Student: The target is an IPExxxVDY family protein from Crocinitomicaceae. Its site combines acidic side chains, aromatic residues on strands, and a loop bearing asparagines and a leucine.

The target sequence: MAKHKLLFEDDYEFELIGLCSSHADYRLCWAINNSLGIHLTKEDDYSVLEKKDGEHLHSFYGYYDEEEHLEYYLIKNVSNNYQRLIPEKDQIDYFLVIKNNLVKEINDMVIRLKENDSILTAFVFDPNELKSKANLVF

The starting design, a 75-residue helical minibinder: GYEGYTLAELMAMRYTLLGIQHPKKLRLKELRKQGKENSPEGLEIQEQLPIIEAKLHVLRQAIIKKRAEVKAAAQ

This is the structural model for those sequences.
Amino acid sequence: MAKHKLLFEDDYEFELIGLCSSHADYRLCWAINNSLGIHLTKEDDYSVLEKKDGEHLHSFYGYYDEEEHLEYYLIKNVSNNYQRLIPEKDQIDYFLVIKNNLVKEINDMVIRLKENDSILTAFVFDPNELKSKANLVF
Amino acid sequence: GYEGYTLAELMAMRYTLLGIQHPKKLRLKELRKQGKENSPEGLEIQEQLPIIEAKLHVLRQAIIKKRAEVKAAAQ
Repeated sequence: MAKHKLLFEDDYEFELIGLCSSHADYRLCWAINNSLGIHLTKEDDYSVLEKKDGEHLHSFYGYYDEEEHLEYYLIKNVSNNYQRLIPEKDQIDYFLVIKNNLVKEINDMVIRLKENDSILTAFVFDPNELKSKANLVF
Repeated sequence: GYEGYTLAELMAMRYTLLGIQHPKKLRLKELRKQGKENSPEGLEIQEQLPIIEAKLHVLRQAIIKKRAEVKAAAQ
């Protein structure tokens, strides 16, 4: 969580995949783990503090690949209070964020994800094109 | 700058910085759970992480450039 919200251009140097799925958090996480050969595990919910609405909690999963030093995060778009982390992408159910990536081909990952029956579709987004991109800096 | 380094050397330097960064990120997360992010240790980590991130940013740009040079030379 960015403590001061002082965000710079390099804070947005991550890969962003939007996922659509009708499955519960647990099943989607399992599907992603199988498709990508990673081990996302549940972490404390990600908290977004809105000035007038208070705290909104988003389901949050993480994995650190010690061999490549890649950080994977899966976060649910819709909070416990039905607010969207990224309102401009309201049809996306989950975001997969991949930090420190200079070695993996993202389009290959998207292909593997789309081959999983539990994933309806996947899109690659450029974080810099999102108005709400600050909400994806963990 | 980095013009005198091979791609392998640049990647190794990057892996070193990432290996330093990750334990600090985990430690700060733990301190925040304990309400100790403003302890001396927490404040030191908060000063260090932006410096590491800035170094990683410059190194990322150098690796992208070197990768393009290596690819062109292999043609």

Tutor: Every structure and outcome we discuss is computed, so treat the effects as plausible predictions that no measurement has confirmed.

Student: Binder Glu44, on helix 2, has no steady target contact. Would E44A be preferred over the starting design?

Tutor: No, neither is predicted to bind better. Alanine makes no lasting contact either, so the start remains our incumbent, the best design so far.

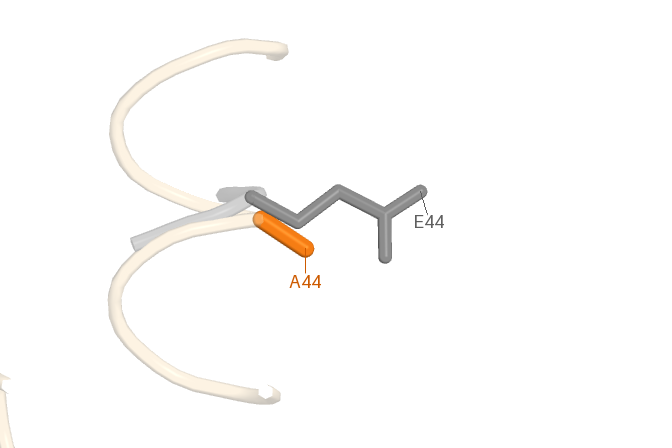
E44A, with the old side chain gray and the new one orange; target residues, otherwise blue, are too distant to appear. Dashes in these pictures mark polar contacts in a single prediction; the text follows the consensus of the predictions, so the two can differ.

Student: Glu37, in a binder loop, also lacks a steady partner. Would E37Q make a stronger or weaker binder?

Tutor: Neither; predicted binding is comparable, and the incumbent stays. Gln37 finds no partner, although elsewhere binder Gln61 gains a hydrogen bond to target Glu13.

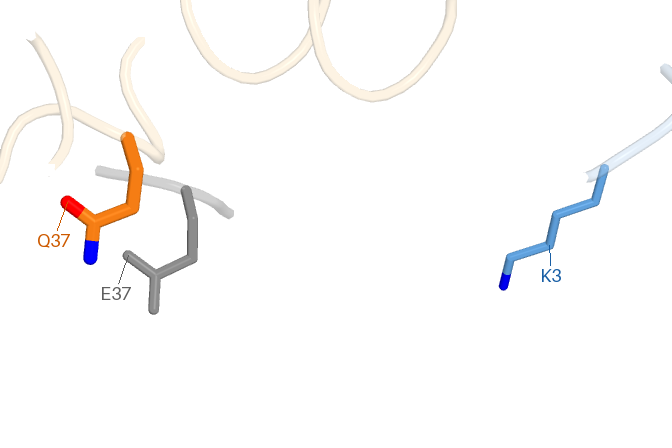
E37Q, with target Lys3.

Student: Binder His22 rests against target Tyr64, while Ala54 has no stable contact. Is H22I+A54R an upgrade?

Tutor: No, a large predicted downgrade. This mutant has no reliable placement on the target, so contacts cannot tell us which substitution is responsible.

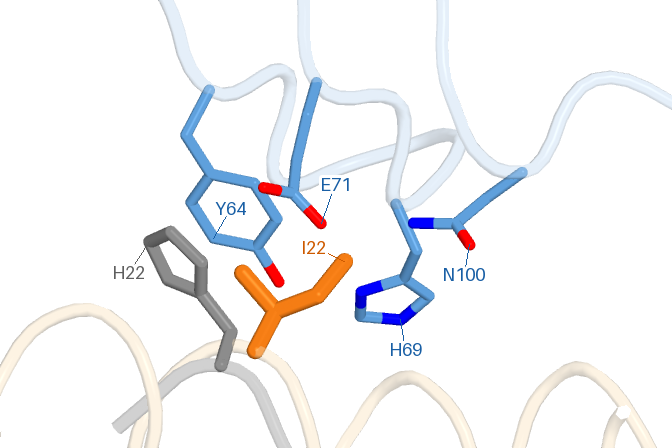
H22I, with target Tyr64, His69, Glu71 and Asn100.

Student: Binder Tyr15 lies against target Glu68 and His69, hydrogen-bonding to the former, and Gln21 grazes target Glu71 and Asn100. Would Y15K+Q21K be preferred over the incumbent?

Tutor: Yes, it is predicted to bind better and becomes the incumbent. Lys15 keeps both neighbors and forms a salt bridge with target Glu68, while Lys21 only brushes target Asn100. Positive charge probably suits this acidic patch, though neither substitution is tested alone.

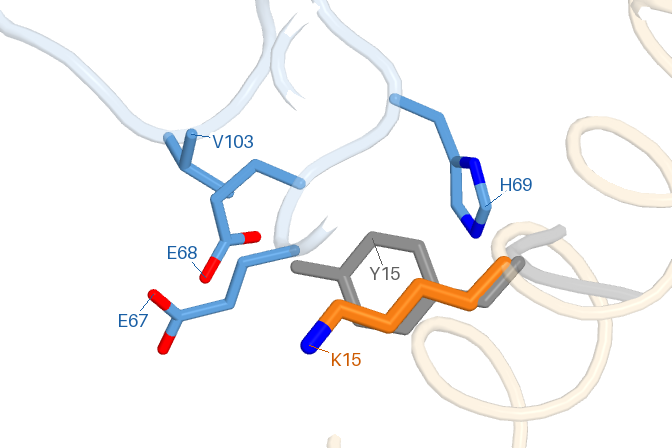
Y15K, with target Glu67, Glu68, His69 and Val103.

Student: Binder Arg14 touches target Leu102 and hydrogen-bonds to the target backbone at Asn100; Glu53 sits near target Asp11. Would R14Y+E53K be stronger or weaker?

Tutor: Stronger, by prediction, and both substitutions carry forward. Tyr14 preserves arginine's contacts, and Lys53 forms a salt bridge with target Asp11. Binder Met11 also meets target Leu102, and Gln61 hydrogen-bonds to target Glu13. Turning repulsion into attraction is a plausible reason, but the tyrosine may contribute too.

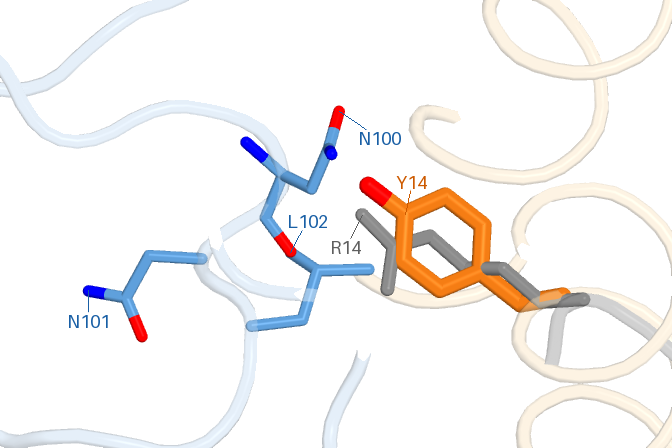
R14Y, with target Asn100, Asn101 and Leu102.

Student: Binder Lys25 forms a salt bridge with target Glu71, close to target Lys99, and Ile63 leans on target Leu102. Is K25L+I63E an upgrade?

Tutor: No, a steep predicted downgrade, with no dependable bound arrangement. Removing a salt bridge could hurt, as could putting a charge against leucine.

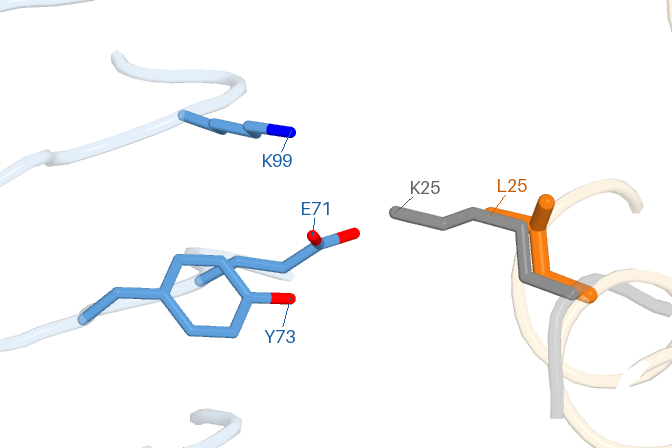
K25L, with target Glu71, Tyr73 and Lys99.

Student: Binder Leu18 nestles against target His69 and Asn100, and Lys33 pairs with target Asp44. Would L18Y+K33N be preferred?

Tutor: No, the incumbent is expected to bind far better. How the mutant would dock is uncertain. Tyrosine may fit poorly in leucine's space, or the missing salt bridge may matter.

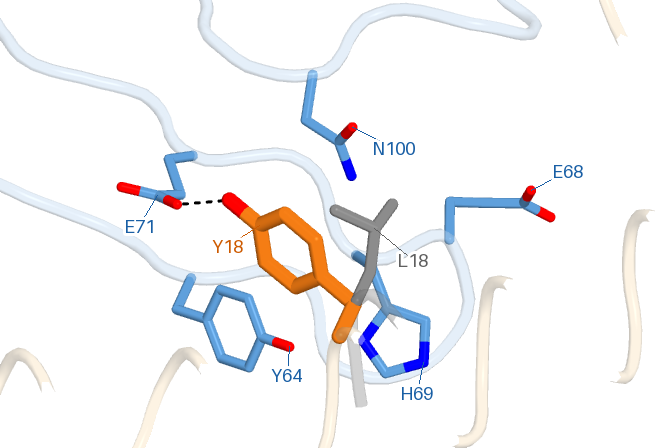
L18Y, with target Tyr64, Glu68, His69, Glu71 and Asn100.

Student: Binder Pro50 has no steady contact, and Ile63 touches target Leu102. Would you call P50A+I63V stronger or weaker?

Tutor: Stronger in the predictions, making it the new incumbent. Ala50 has no partner, Val63 still meets target Leu102, and binder Lys53 now rests against target Asp10. Replacing proline may steady helix 2, or the smaller valine may fit better; their effects cannot be separated.

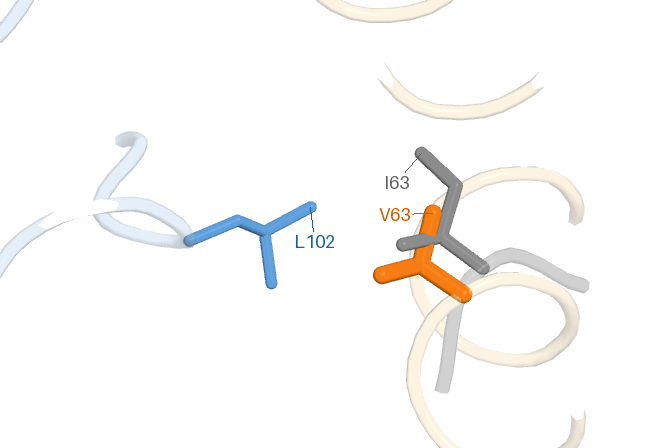
I63V, with target Leu102.

Student: Binder Leu17, on helix 1, makes no persistent target contact. Is L17E an upgrade?

Tutor: Yes, a predicted upgrade, and it is kept. Glu17 does not engage the target either, so the contacts leave this gain unexplained.

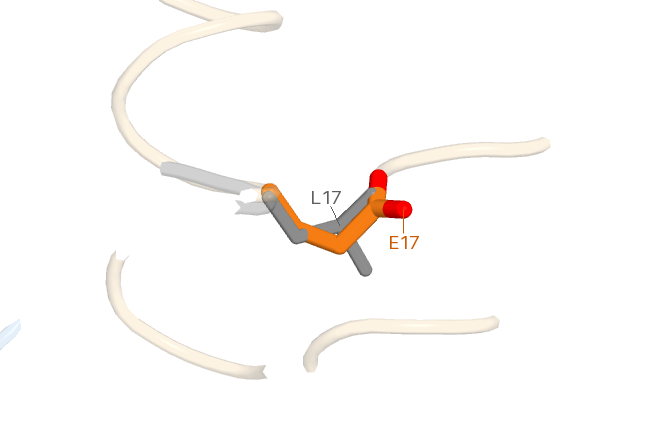
L17E, with no target residue near enough to draw.

Student: Binder Arg60 lies against target Glu13 and Leu102 and hydrogen-bonds to the target backbone at Asn101. Binder Arg67 bonds to that backbone at Leu102. Would R60N+R67L be preferred?

Tutor: No, predicted binding is far better for the incumbent. Asn60 scarcely reaches target Glu13 and Leu102, and Leu67 has no steady partner. Binder Tyr14 loses its packing against target Asn100, and Lys53 lets go of target Asp10, although Lys33 gains a salt bridge to target Asp44. The long arginines probably help anchor the target loop through its backbone.

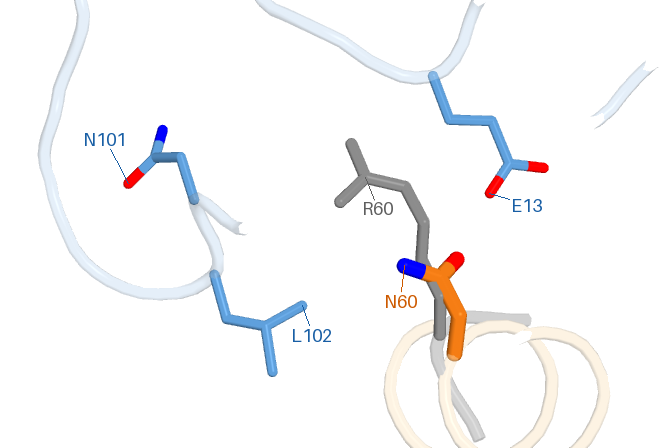
R60N, with target Glu13, Asn101 and Leu102.

Student: Binder His22 still touches target Tyr64. Would H22E be stronger or weaker?

Tutor: Weaker, as modelled, so histidine stays. Glu22 keeps that contact but brings negative charge close to target Glu71, which probably repels it.

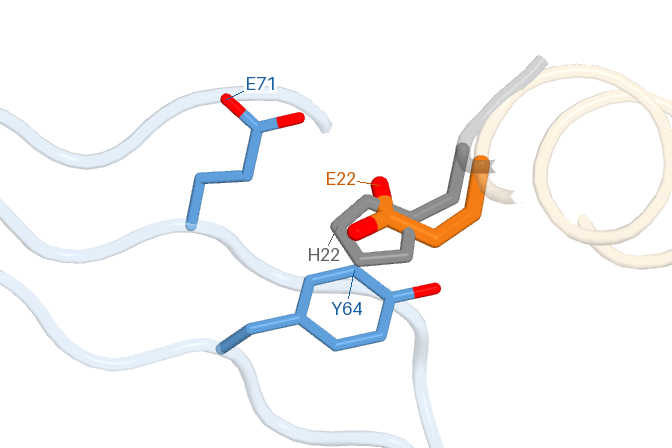
H22E, with target Tyr64 and Glu71.

Student: Alongside His22 on target Tyr64, consider binder His57, which contacts target Asp10 and Glu13 and hydrogen-bonds to the latter. Is H22V+H57A an upgrade?

Tutor: No, more of a predicted sidegrade, and it is not kept. Val22 meets target Tyr64 and Glu71, and Ala57 meets target Glu9. Binder Lys21, Leu26 and Ala50 gain contacts with target Asp10, Tyr64 and Phe8, respectively, while binder Tyr14, Lys53 and Arg60 lose some of theirs. These changes may cancel, and neither histidine appears indispensable.

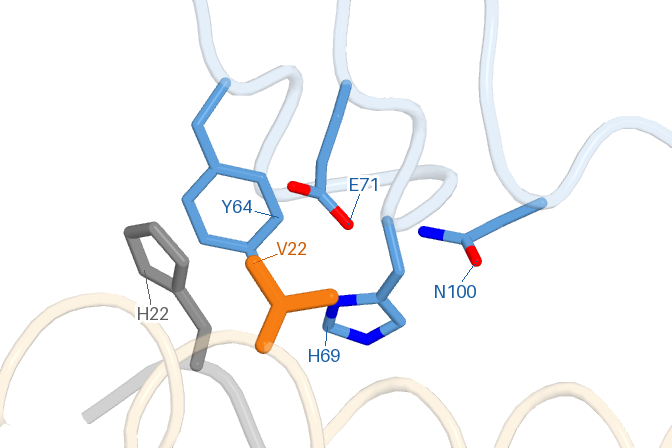
H22V, with target Tyr64, His69, Glu71 and Asn100.

Student: Binder Leu18 sits against target His69 and Asn100, and Lys25 pairs with target Glu71. Would L18H+K25T be preferred?

Tutor: No, the incumbent's computed binding is far better. His18 keeps both neighbors and adds a hydrogen bond to target Asn100, but Thr25 has no stable contact. Binder Lys21 loses its bond to target Asn100, and Lys53 its hold on target Asp10. The lost salt bridges may outweigh the new hydrogen bond.

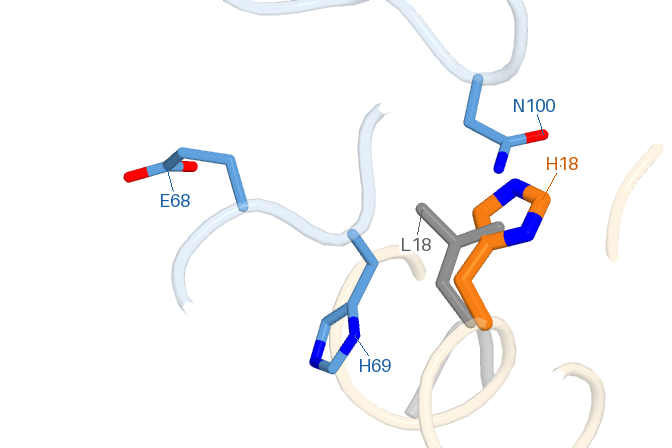
L18H, with target Glu68, His69 and Asn100.

Student: Binder Val63 touches target Leu102, whose backbone accepts a hydrogen bond from binder Arg67. Would V63N+R67K be stronger or weaker?

Tutor: Much weaker, by prediction. Both contacts survive, but the binder shifts and its Lys53 no longer rests against target Asp10. Polar asparagine may be a poor neighbor for leucine, though the contacts hardly explain so large a drop.

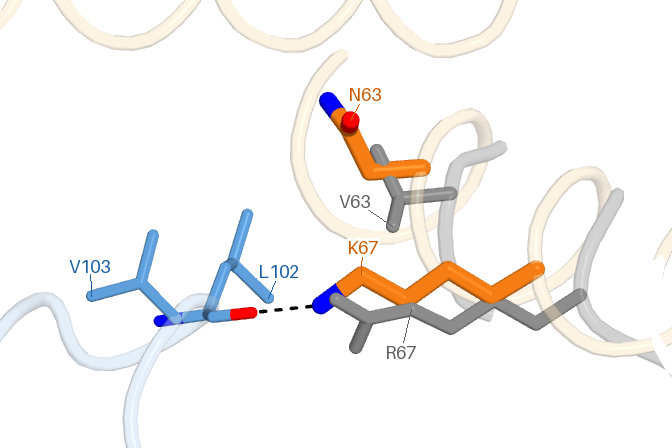
V63N+R67K, with target Leu102 and Val103.

Student: Binder Leu18 contacts target His69 and Asn100, and His57 contacts target Asp10 and Glu13. Is L18V+H57E an upgrade?

Tutor: No, a large predicted downgrade. Val18 retains leucine's partners, but Glu57 faces the like charge of target Glu13. Binder Lys53, Arg60 and Gln61 lose bonds to target Asp11, Asn101 and Glu13, respectively, even as Arg60 pairs with target Glu13 and Met11 reaches target Val103. Since alanine at 57 is tolerated in another mutant, repulsion seems likelier than a need for histidine, though the shorter valine may also cost something.

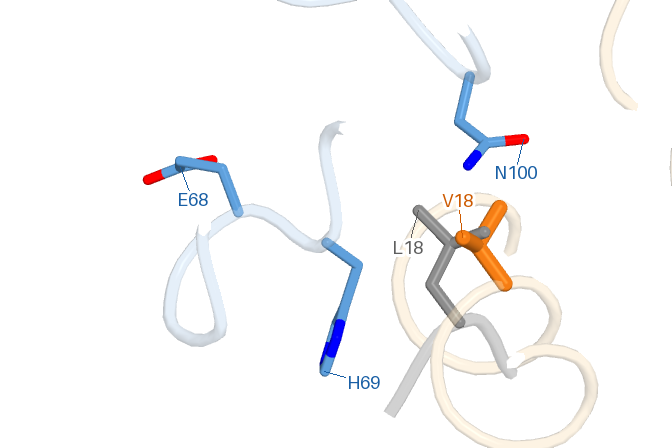
L18V, with target Glu68, His69 and Asn100.

Student: Binder Met11 lies against target Leu102. Binder Lys15 touches target His69, forms a salt bridge with target Glu68, and hydrogen-bonds to the target backbone at Glu67. Would M11H+K15R be preferred?

Tutor: No, the incumbent is predicted to bind far better. His11 only skims target Leu102, and Arg15 keeps target Glu68 but loses the other partners. Preserving charge is apparently not enough when the surrounding fit loosens.

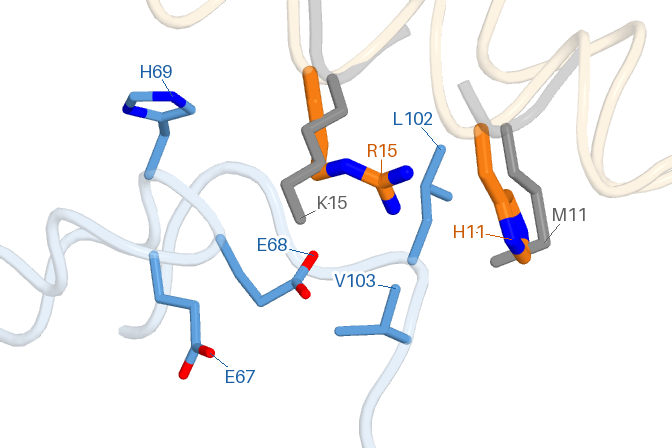
M11H+K15R, with target Glu67, Glu68, His69, Leu102 and Val103.

Student: Which design is best overall?

Tutor: The one carrying Y15K+Q21K, R14Y+E53K, P50A+I63V and L17E. It is predicted to bind far better than the start, with a confidently modelled interface.

Its sequence: GYEGYTLAELMAMYKTELGIKHPKKLRLKELRKQGKENSPEGLEIQEQLAIIKAKLHVLRQAVIKKRAEVKAAAQ

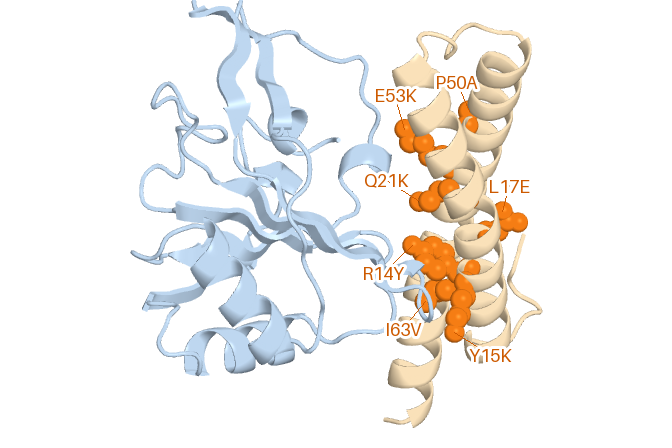
The final complex, with the target pale blue, the binder pale orange, and side chains that differ from the start as orange spheres.

Student: What does this target want from a binder?

Tutor: The predictions favor positive charge facing its acids: binder Lys15 at target Glu68, Lys25 at target Glu71, and Lys53 at target Asp10 and Asp11. Around target Leu102, they favor nonpolar packing from binder Met11, Tyr14 and Val63, with the binder's long Arg60 and Arg67 donating hydrogen bonds to the loop backbone. Leucine suits binder position 18, against target His69 and Asn100. Binder His57 and Gln61 hydrogen-bond to target Glu13, and His22 meets target Tyr64, although the histidines can give way together to small nonpolar residues.

They disfavor acids at binder positions 22 and 57, polar replacements at 11 and 63, and shortening the basic side chains at 25, 60 and 67. Most of this evidence comes from paired substitutions, so the overall pattern is firmer than the verdict on any single position.